The target is desulfoferrodoxin from Bacillota: MKLLKCPICGNVVEMVEDHGVPLMCCGKKMEEIKAGAVDAATEKHVPVLKVDGDCLTAVVGDVMHPMTPEHLISNIWIEFADSSIKKVTLTSDDEPVAKFNIAGKSGKATVYEYCNLHGLWKTEIEL

The starting nanobody, numbered sequentially along its chain: QVQLQESGGGLVQAGGSLRLSCAGSGRTSSIEAVAWFRQAPGKEREFVSSIVFSDNDIVYRDSVKGRFTIARDNAANAVYLQMNSLKPEDTAVYYCAASEKYYFRIYWGQGTQVTVSS

This is the structural model for those sequences.
């Protein structure tokens, strides 16, 4: 999974197909968001994962992240070994939690979350 | 917290000039870039110009190149947009936005109206 951000206006995009040409926004090259690049509290941002049967639950994080209009986890994804992706979009009225159906999935999966103030974070799990 | 206040808008005849100001207050030391945007009635918000403080990289929308100049006044904690040779097509509400590098925050001002009469 690849996210890009405009350093000027703050637009965030998910790259669905990448053909090697830079994306431009506000006259600038959009910059890739690297997981864990922001110096912030890992205990509030690293997703905590629990598997129960065919359900994977992701909670952000070990200390539950705040959910306000000004500071929230806006999206949680899971990327499977077959490169398929599932996404849950959250608002400030939600808990920072996502549930994914993992039936028939195996191998390494990566769960990502995006905090609007503190960037992208991830946890890997073997299914 | 960062707060932005635009000023300098108004009514001007085509060919005239205006200077917009974006004044910052609060904890402005973390701001790495400032940009101007504009929005005309019934249109999408569009990029006008930007300045990145670390390398003094300046970008203009093609339609304003040679007419608009963006400049930083670090002592005044402000960024200006000098708008010369104004056209009716430049009529819009102009917004400034300020970006923090490490905290992914974008702060927006309230906007200032620019109206260019023919």
């Amino acid at each position: 999974m690849k996210l890009l951000k405009c350093p000027i206006c703050g637009n965030v995009v998910e790259m669905v197909e990448d053909h090697g040409v830079p994306l431009m926004c506000c006259g600038k090259k959009m910059e890739e968001i690297k997981a864990g690049a922001v110096d912030a509290a890992t205990e509030k941002h690293v997703p905590v994962l629990k598997v129960d049967g065919d359900c994977l639950t992701a909670v952000v994080g070990d200390v539950m992240h705040p959910m306000t209009p000004e500071h929230l986890i806006s999206n949680i994804w899971i990327e499977f070994a077959d490169s398929s992706i599932k996404k849950v979009t959250l608002t400030s009225d939600d808990e920072p939690v996502a549930k994914f159906n993992i039936a028939g999935k195996s191998g390494k999966a990566t769960v990502y979350e995006y905090c609007n103030l503190h960037g992208l974070w991830k946890t890997e799990i073997e299914l | 917290q960062v707060q932005l206040q635009e000023s300098g808008g108004g009514l001007v005849q085509a060919g005239g000039s205006l200077r917009l100001s974006c004044a910052g207050s609060g904890r402005t030391s973390s701001i790495e870039a400032v940009a101007w945007f504009r929005q005309a009635p019934g249109k999408e918000r569009e990029f006008v110009s930007s300045i990145v403080f670390s390398d003094n990289d300046i970008v203009y929308r093609d339609s304003v190149k040679g007419r608009f100049t963006i400049a930083r006044d670090n002592a005044a904690n402000a960024v200006y947009l000098q708008m010369n040779s104004l056209k009716p097509e430049d009529t819009a509400v102009y917004y400034c936005a300020a970006s923090e590098k490490y905290y992914f925050r974008i702060y927006w001002g309230q906007g200032t109206q620019v109206t260019v009469s023919s």

All structures here are models, and every gain, loss or tie in binding was computed rather than measured.

## Mutant 1: A33L + V59T

In the starting nanobody, the first reference, Ala33 (CDR1) grazed target Ile8 and Val59 (CDR2) packed against target Gly27. The mutant was predicted to bind far worse, with no reliable pose. Leucine may have been too bulky beside Ile8, though either mutation could be responsible.

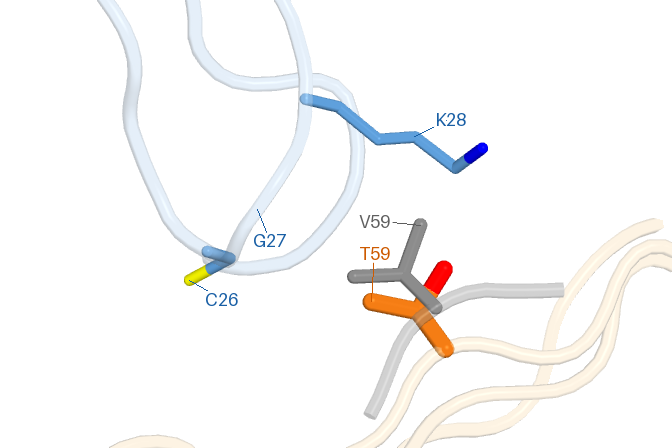
V59T near target Cys26, Gly27 and Lys28, with the old side chain gray, the new one orange and target residues blue. Here and below, any dashes link polar atoms that lie close in one sampled model; some don't hold up in repeat predictions, and the text doesn't count them.

## Mutant 2: E32F + N56D

Neither Glu32 (CDR1) nor Asn56 (CDR2) had a steady target contact. Predicted binding improved, and this pair became the reference. Phe32 brushed target Pro7, while Asp56 still made no lasting contact. Aromatic rings pair well with proline, but so light a touch hardly settles which mutation helped.

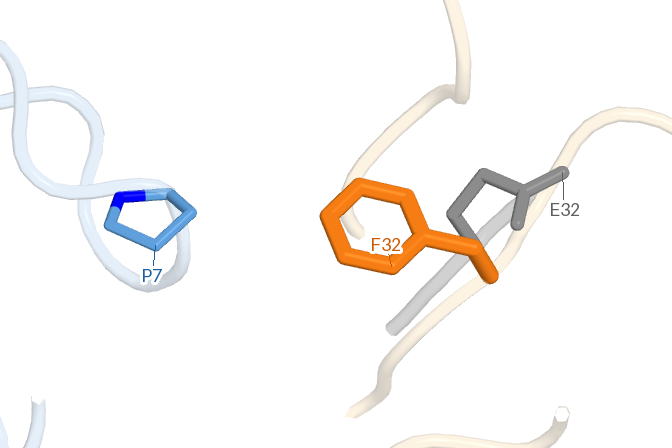
E32F beside target Pro7.

## Mutant 3: V52I + Y102M + I106H

Val52 (CDR2) grazed target Lys28. In CDR3, Tyr102 grazed target Val38, and Ile106 packed against target Cys9 and Gly10. This combination was predicted to bind worse. Ile52 packed on Lys28 and the other two kept their contacts, but the binder's Phe37 and Ser50 lost target Ile8, and its Phe104 lost target Tyr114. The new shapes may have unsettled neighboring hydrophobic packing.

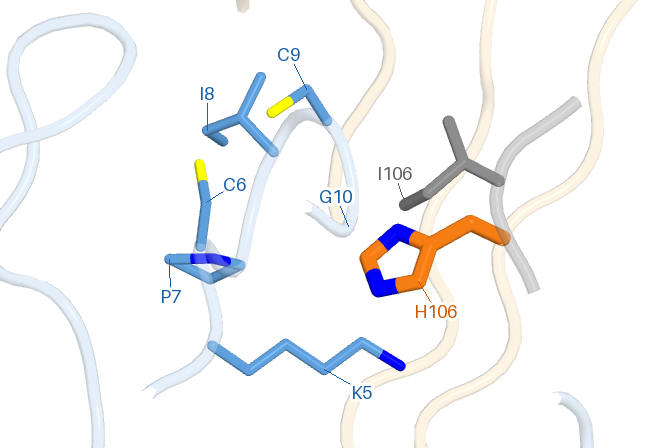
I106H beside target Lys5 through Gly10.

## Mutant 4: S50D + V59P

Ser50 (CDR2) rested on target Ile8, and Val59 skimmed target Cys26, Gly27 and Lys28. Binding was computed to be worse. Asp50 kept Ile8, and Pro59 packed on Gly27 and Lys28. Binder Asp50 and Asp55 both formed salt bridges to Lys28, while Asp57 traded its own for a backbone hydrogen bond. Placing a charge against hydrophobic Ile8 may have cost more than these pairings returned.

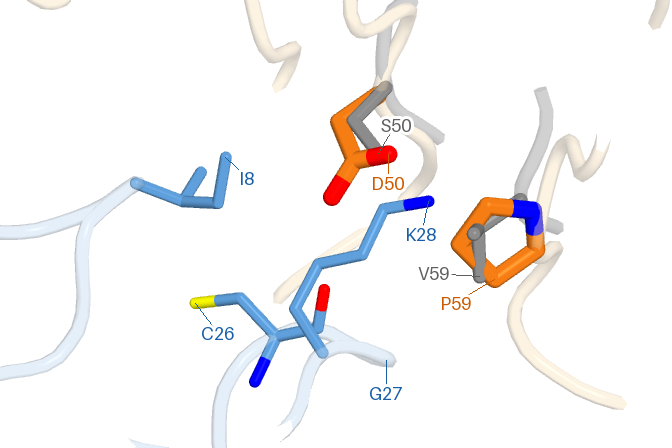
S50D + V59P near target Ile8, Cys26, Gly27 and Lys28.

## Mutant 5: S50W + Y102W + F104Y

Ser50 touched target Ile8, and Tyr102 grazed target Val38. Phe104 (CDR3) made a backbone hydrogen bond to target Lys5 and packed against target Ile33, Val38, Tyr114, Leu117 and Gly119. The prediction was far worse binding, without a dependable pose. All three side chains grew, and crowding by tryptophan at 50 is one plausible cause.

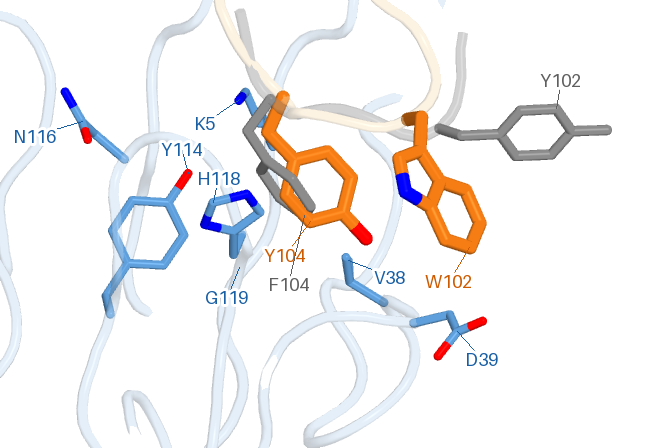
F104Y + Y102W near target Lys5, Val38, Tyr114 and His118.

## Mutant 6: F32L + Y102S

Phe32 and Tyr102 lightly touched target Pro7 and Val38, respectively. The mutant was expected to bind worse. Ser102 still grazed Val38, but Leu32 lost Pro7, and binder Phe104 lost target Ile33 and Gly119. Removing the ring at 32 or loosening CDR3 could each account for this.

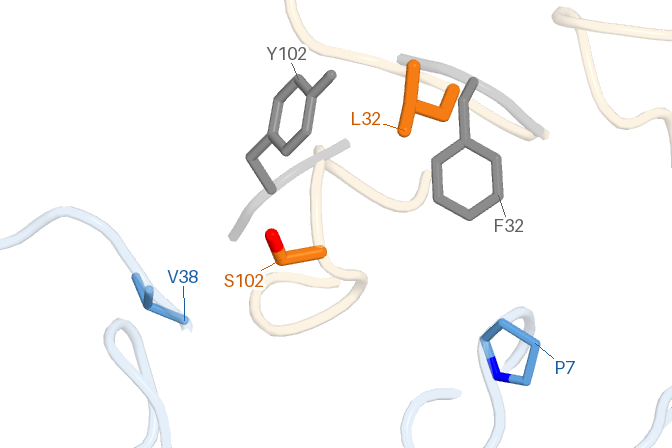
Y102S + F32L with target Val38 and Pro7.

## Mutant 7: F32G + F104L + I106T

Phe32 grazed target Pro7, Phe104 lay against the target patch around Tyr114, and Ile106 covered target Cys9 and Gly10. Predicted binding fell sharply, and no trustworthy pose emerged. Each mutation removed hydrophobic surface, probably too much in total.

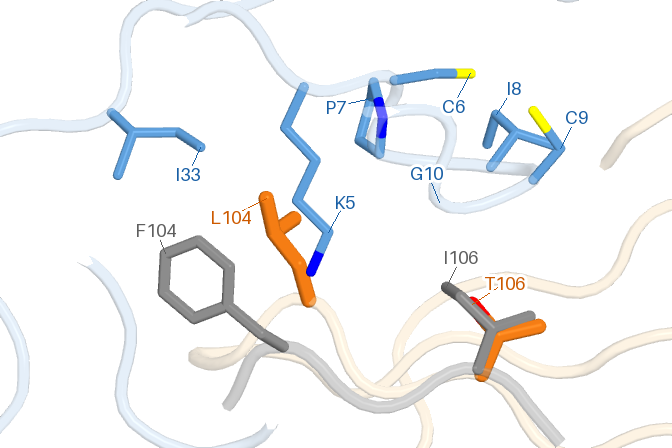
F104L + I106T overlaid on the reference pose, near target Lys5 through Gly10 and Ile33.

## Mutant 8: V59D + Y102H

Val59 skimmed target Cys26 through Lys28, and Tyr102 brushed target Val38. These mutations were predicted to bind worse together. Asp59 gained a salt bridge to Lys28, while His102 had no steady contact. Binder Asp57 already paired with that lysine, so another acid may have added little to offset its loss of hydration.

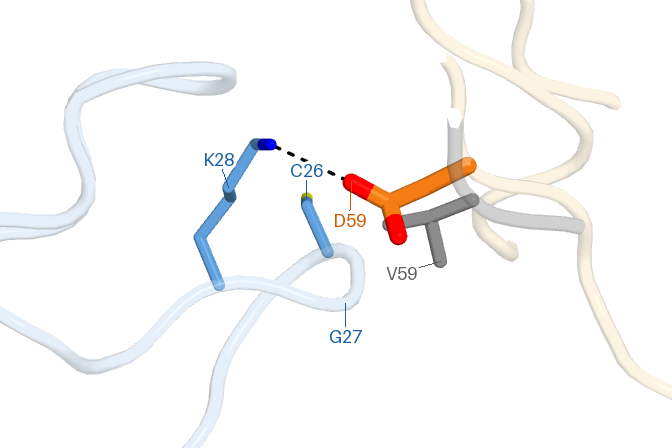
V59D near target Cys26, Gly27 and Lys28.

## Mutant 9: D56N + F104Y + I106S

Asp56 had no lasting contact, Phe104 held target Lys5 and the Tyr114 patch, and Ile106 covered target Cys9 and Gly10. Modelled binding was far worse, with no credible pose. Losing isoleucine's hydrophobic bulk is a reasonable suspect, since histidine and threonine at 106 had also appeared in poorer designs.

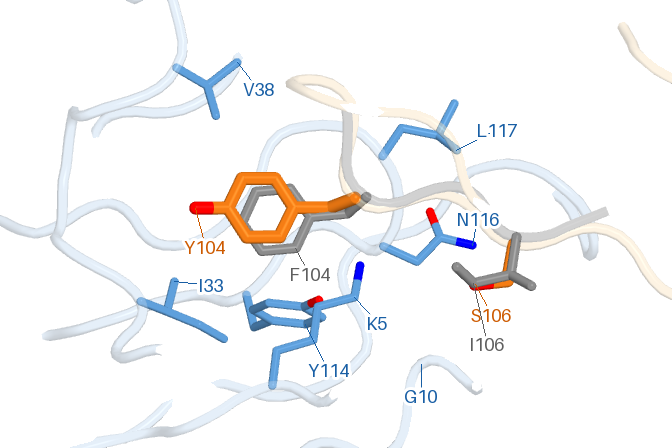
F104Y + I106S near target Lys5, Gly10, Tyr114 and Leu117.

## Mutant 10: V52T + Y102P

Val52 and Tyr102 made only glancing contact with target Lys28 and Val38, respectively. This mutant was predicted to bind far better and became the reference.

Thr52, similar in shape to valine, hydrogen-bonded to Lys28 with its hydroxyl presumably serving as acceptor. Pro102 had no steady contact, but binder Phe104 moved from target Ile33, Val38 and Tyr114 to target Pro7 and Glu31. Proline restricts the backbone and may have reshaped CDR3, although neither mutation was tested alone.

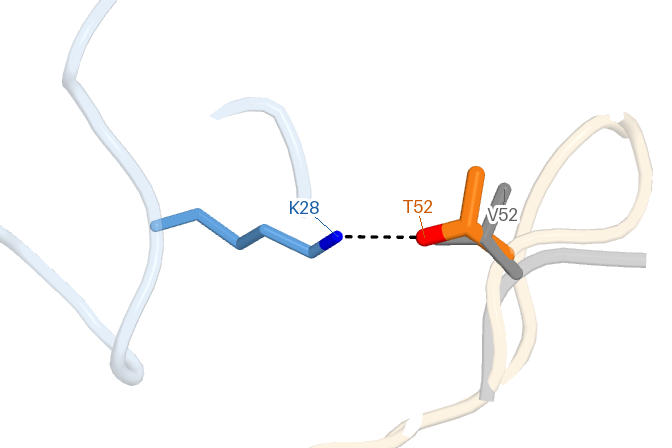
V52T beside target Lys28.

## Mutant 11: D57Q + F104Y

Asp57 (CDR2) formed a salt bridge with target Lys28. Phe104 packed on target Lys5, Pro7 and Glu31, keeping its backbone bond to Lys5. Predicted binding was about the same, so the reference stayed. Gln57 hydrogen-bonded to Lys28, and Tyr104 retained the ring's contacts while adding a hydrogen bond to Glu31. Either both changes were neutral or they cancelled.

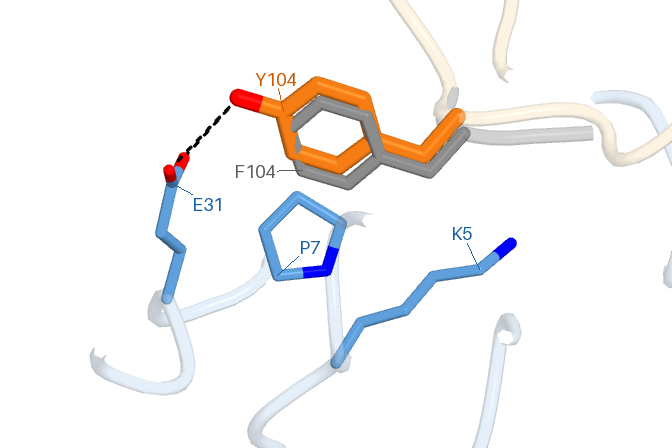
F104Y with target Lys5, Pro7 and Glu31.

## Mutant 12: A33E + S99Q

Ala33 grazed target Ile8, and Ser99 (CDR3) hydrogen-bonded to the backbone of target Pro7. The pair was predicted to bind much worse and yielded no convincing pose. Longer side chains may not fit this close to the target loop, and glutamate would also put a charge beside Ile8.

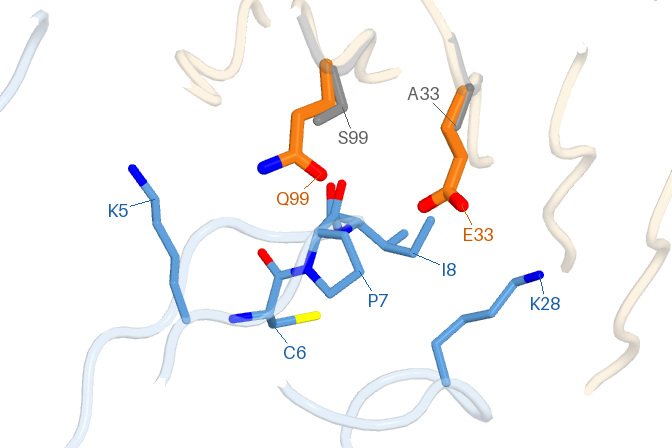
A33E + S99Q overlaid on the reference pose, near target Lys5 through Ile8 and Lys28.

## Mutant 13: S50P + Y103D

Ser50 rested on target Ile8. Tyr103 (CDR3) packed against target Leu117 and His118 and made a backbone hydrogen bond to target Lys5. Computed binding declined. Pro50 packed on Ile8 and Lys28, and binder Val59 gained target Gly27, but binder Phe47 lost Ile8. Asp103 kept the backbone bond while exchanging Leu117 and His118 for target Val38, suggesting that a short acid could not replace the ring.

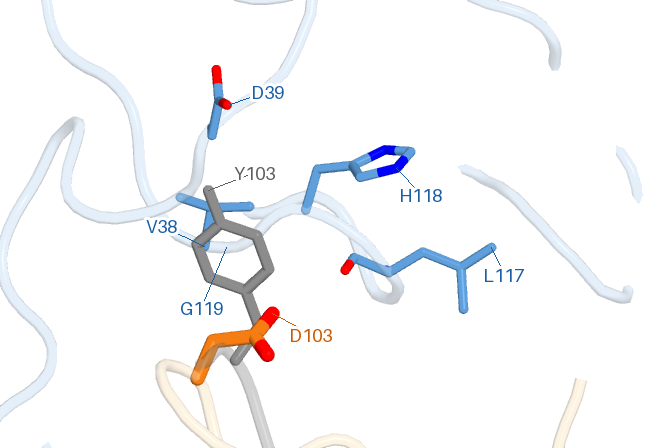
Y103D near target Val38, Leu117 and His118.

## Mutant 14: S30D + K101R + F104Y

Ser30 (CDR1) and Lys101 (CDR3) had no steady contacts, while Phe104 sat against target Lys5, Pro7 and Glu31. Binding was predicted to be essentially unchanged, and the reference was kept. Asp30 and Arg101 remained unengaged, Tyr104 again bonded to Glu31, and binder Pro102 picked up target Val38. The extra contacts brought no evident net benefit.

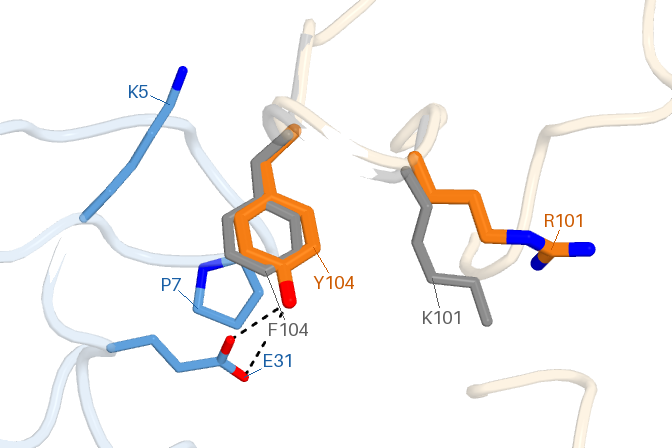
F104Y + K101R with target Lys5, Pro7 and Glu31.

## Mutant 15: S30D + F32Y + F104Y

Ser30 lacked a stable contact, Phe32 by now packed on target Pro7, and Phe104 met target Lys5, Pro7 and Glu31. Predicted to bind better, this mutant became the reference. Asp30 stayed unengaged, Tyr32 kept Pro7, and Tyr104 bonded to Glu31. Comparison with mutant 14 points to F32Y or to keeping Lys101, but the contacts don't explain the difference.

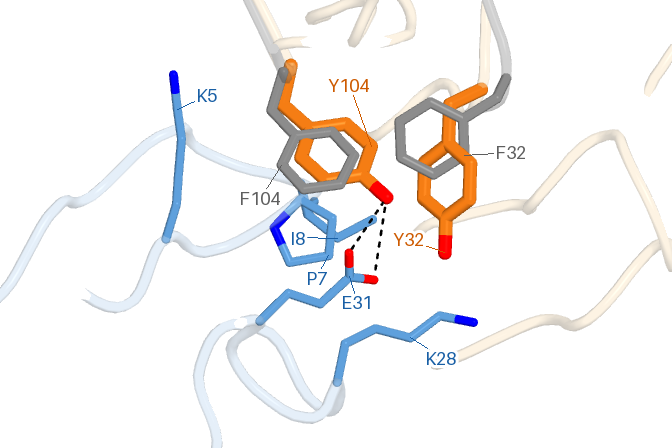
F104Y + F32Y near target Lys5, Pro7, Ile8, Lys28 and Glu31.

## Mutant 16: A33I + Y103N + Y104W

Ala33 grazed target Ile8, Tyr103 covered target Leu117 and His118, and Tyr104 hydrogen-bonded to target Glu31. The result was far worse predicted binding. Ile33 packed on target Pro7 and Ile8, apparently displacing binder Tyr32 and Ser50, which lost those contacts. Asn103 touched target Val38 and bonded to the Leu117 backbone but lost His118. Trp104 kept its packing without the Glu31 bond. Any of these losses could have contributed.

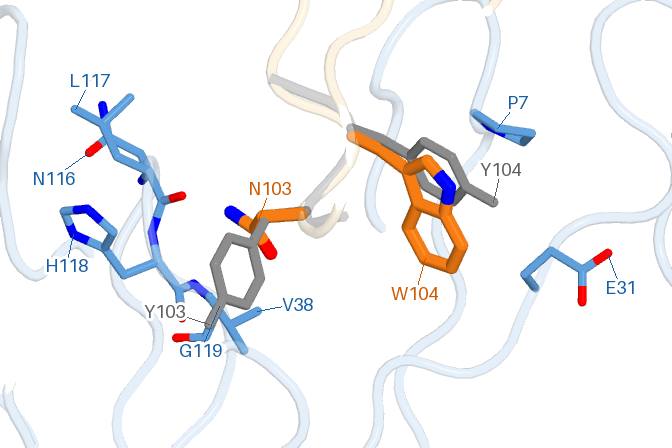
Y103N + Y104W near target Pro7, Glu31, Val38, Leu117 and His118.

## Mutant 17: T52S + Y103R

Thr52 hydrogen-bonded to target Lys28, and Tyr103 engaged target Lys5, Leu117 and His118. This pair was predicted to bind far worse. Neither new residue held a steady contact. Binder Tyr104 left target Pro7 and Glu31 for Val38, and binder Phe47 lost target Ile8, although Ser99 gained a bond to the Ile8 backbone. Threonine's methyl may have oriented its hydroxyl, and the ring at 103 probably steadied CDR3.

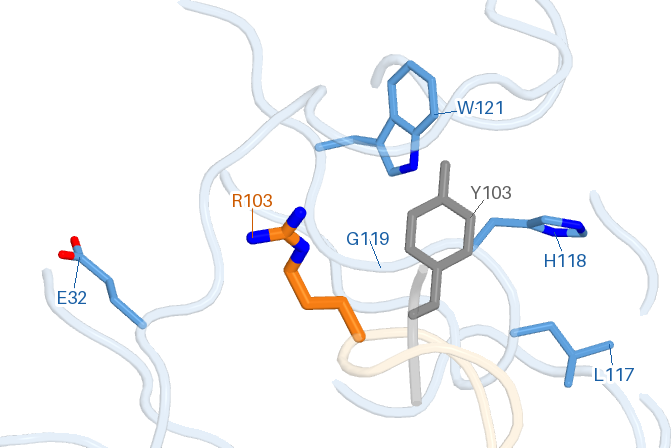
Y103R near target Glu32, Leu117, His118 and Trp121.

## The resulting design

Mutant 15 was best overall, with a confidently modelled interface and far better predicted binding than the start. It carried S30D + E32Y + V52T + N56D + Y102P + F104Y: QVQLQESGGGLVQAGGSLRLSCAGSGRTSDIYAVAWFRQAPGKEREFVSSITFSDDDIVYRDSVKGRFTIARDNAANAVYLQMNSLKPEDTAVYYCAASEKPYYRIYWGQGTQVTVSS

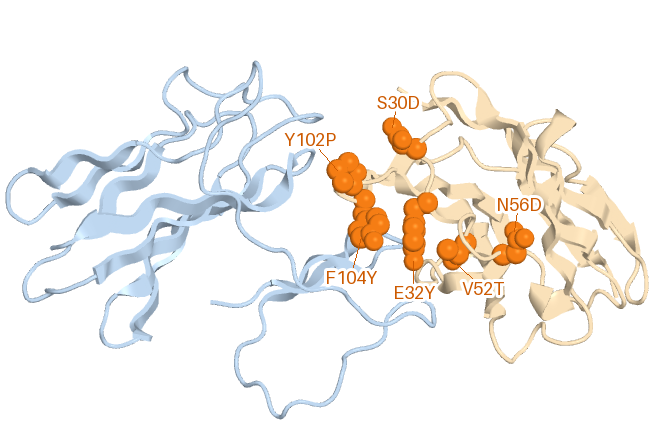
The final complex, with the target pale blue, the binder pale orange and side chains differing from the start as orange spheres.

## What the target wants

The predictions favor hydrophobic cover for the target's loops: framework Phe37 and Phe47 on Ile8 and Cys26, Ile106 on Cys9 and Gly10, and an aromatic at binder position 32 on Pro7. Close to Pro7 and Ile8, they favor small binder residues, namely Ala33, Ser50 and the hydrogen-bonding Ser99.

In CDR3, the preferred arrangement has Pro102 followed by two rings whose backbones bond to target Lys5. Tyr103 covers target Leu117 and His118, with binder Arg105 also on Leu117, while phenylalanine or tyrosine at 104 meets target Pro7 and Glu31. Target Lys28 suits a hydrogen bond from Thr52 and a polar partner at 57.

Since mutations always came in groups, the warnings are inferences. The models argue against enlarging positions 33, 50 or 99, replacing Tyr103, making 106 polar, or adding more acids around target Lys28.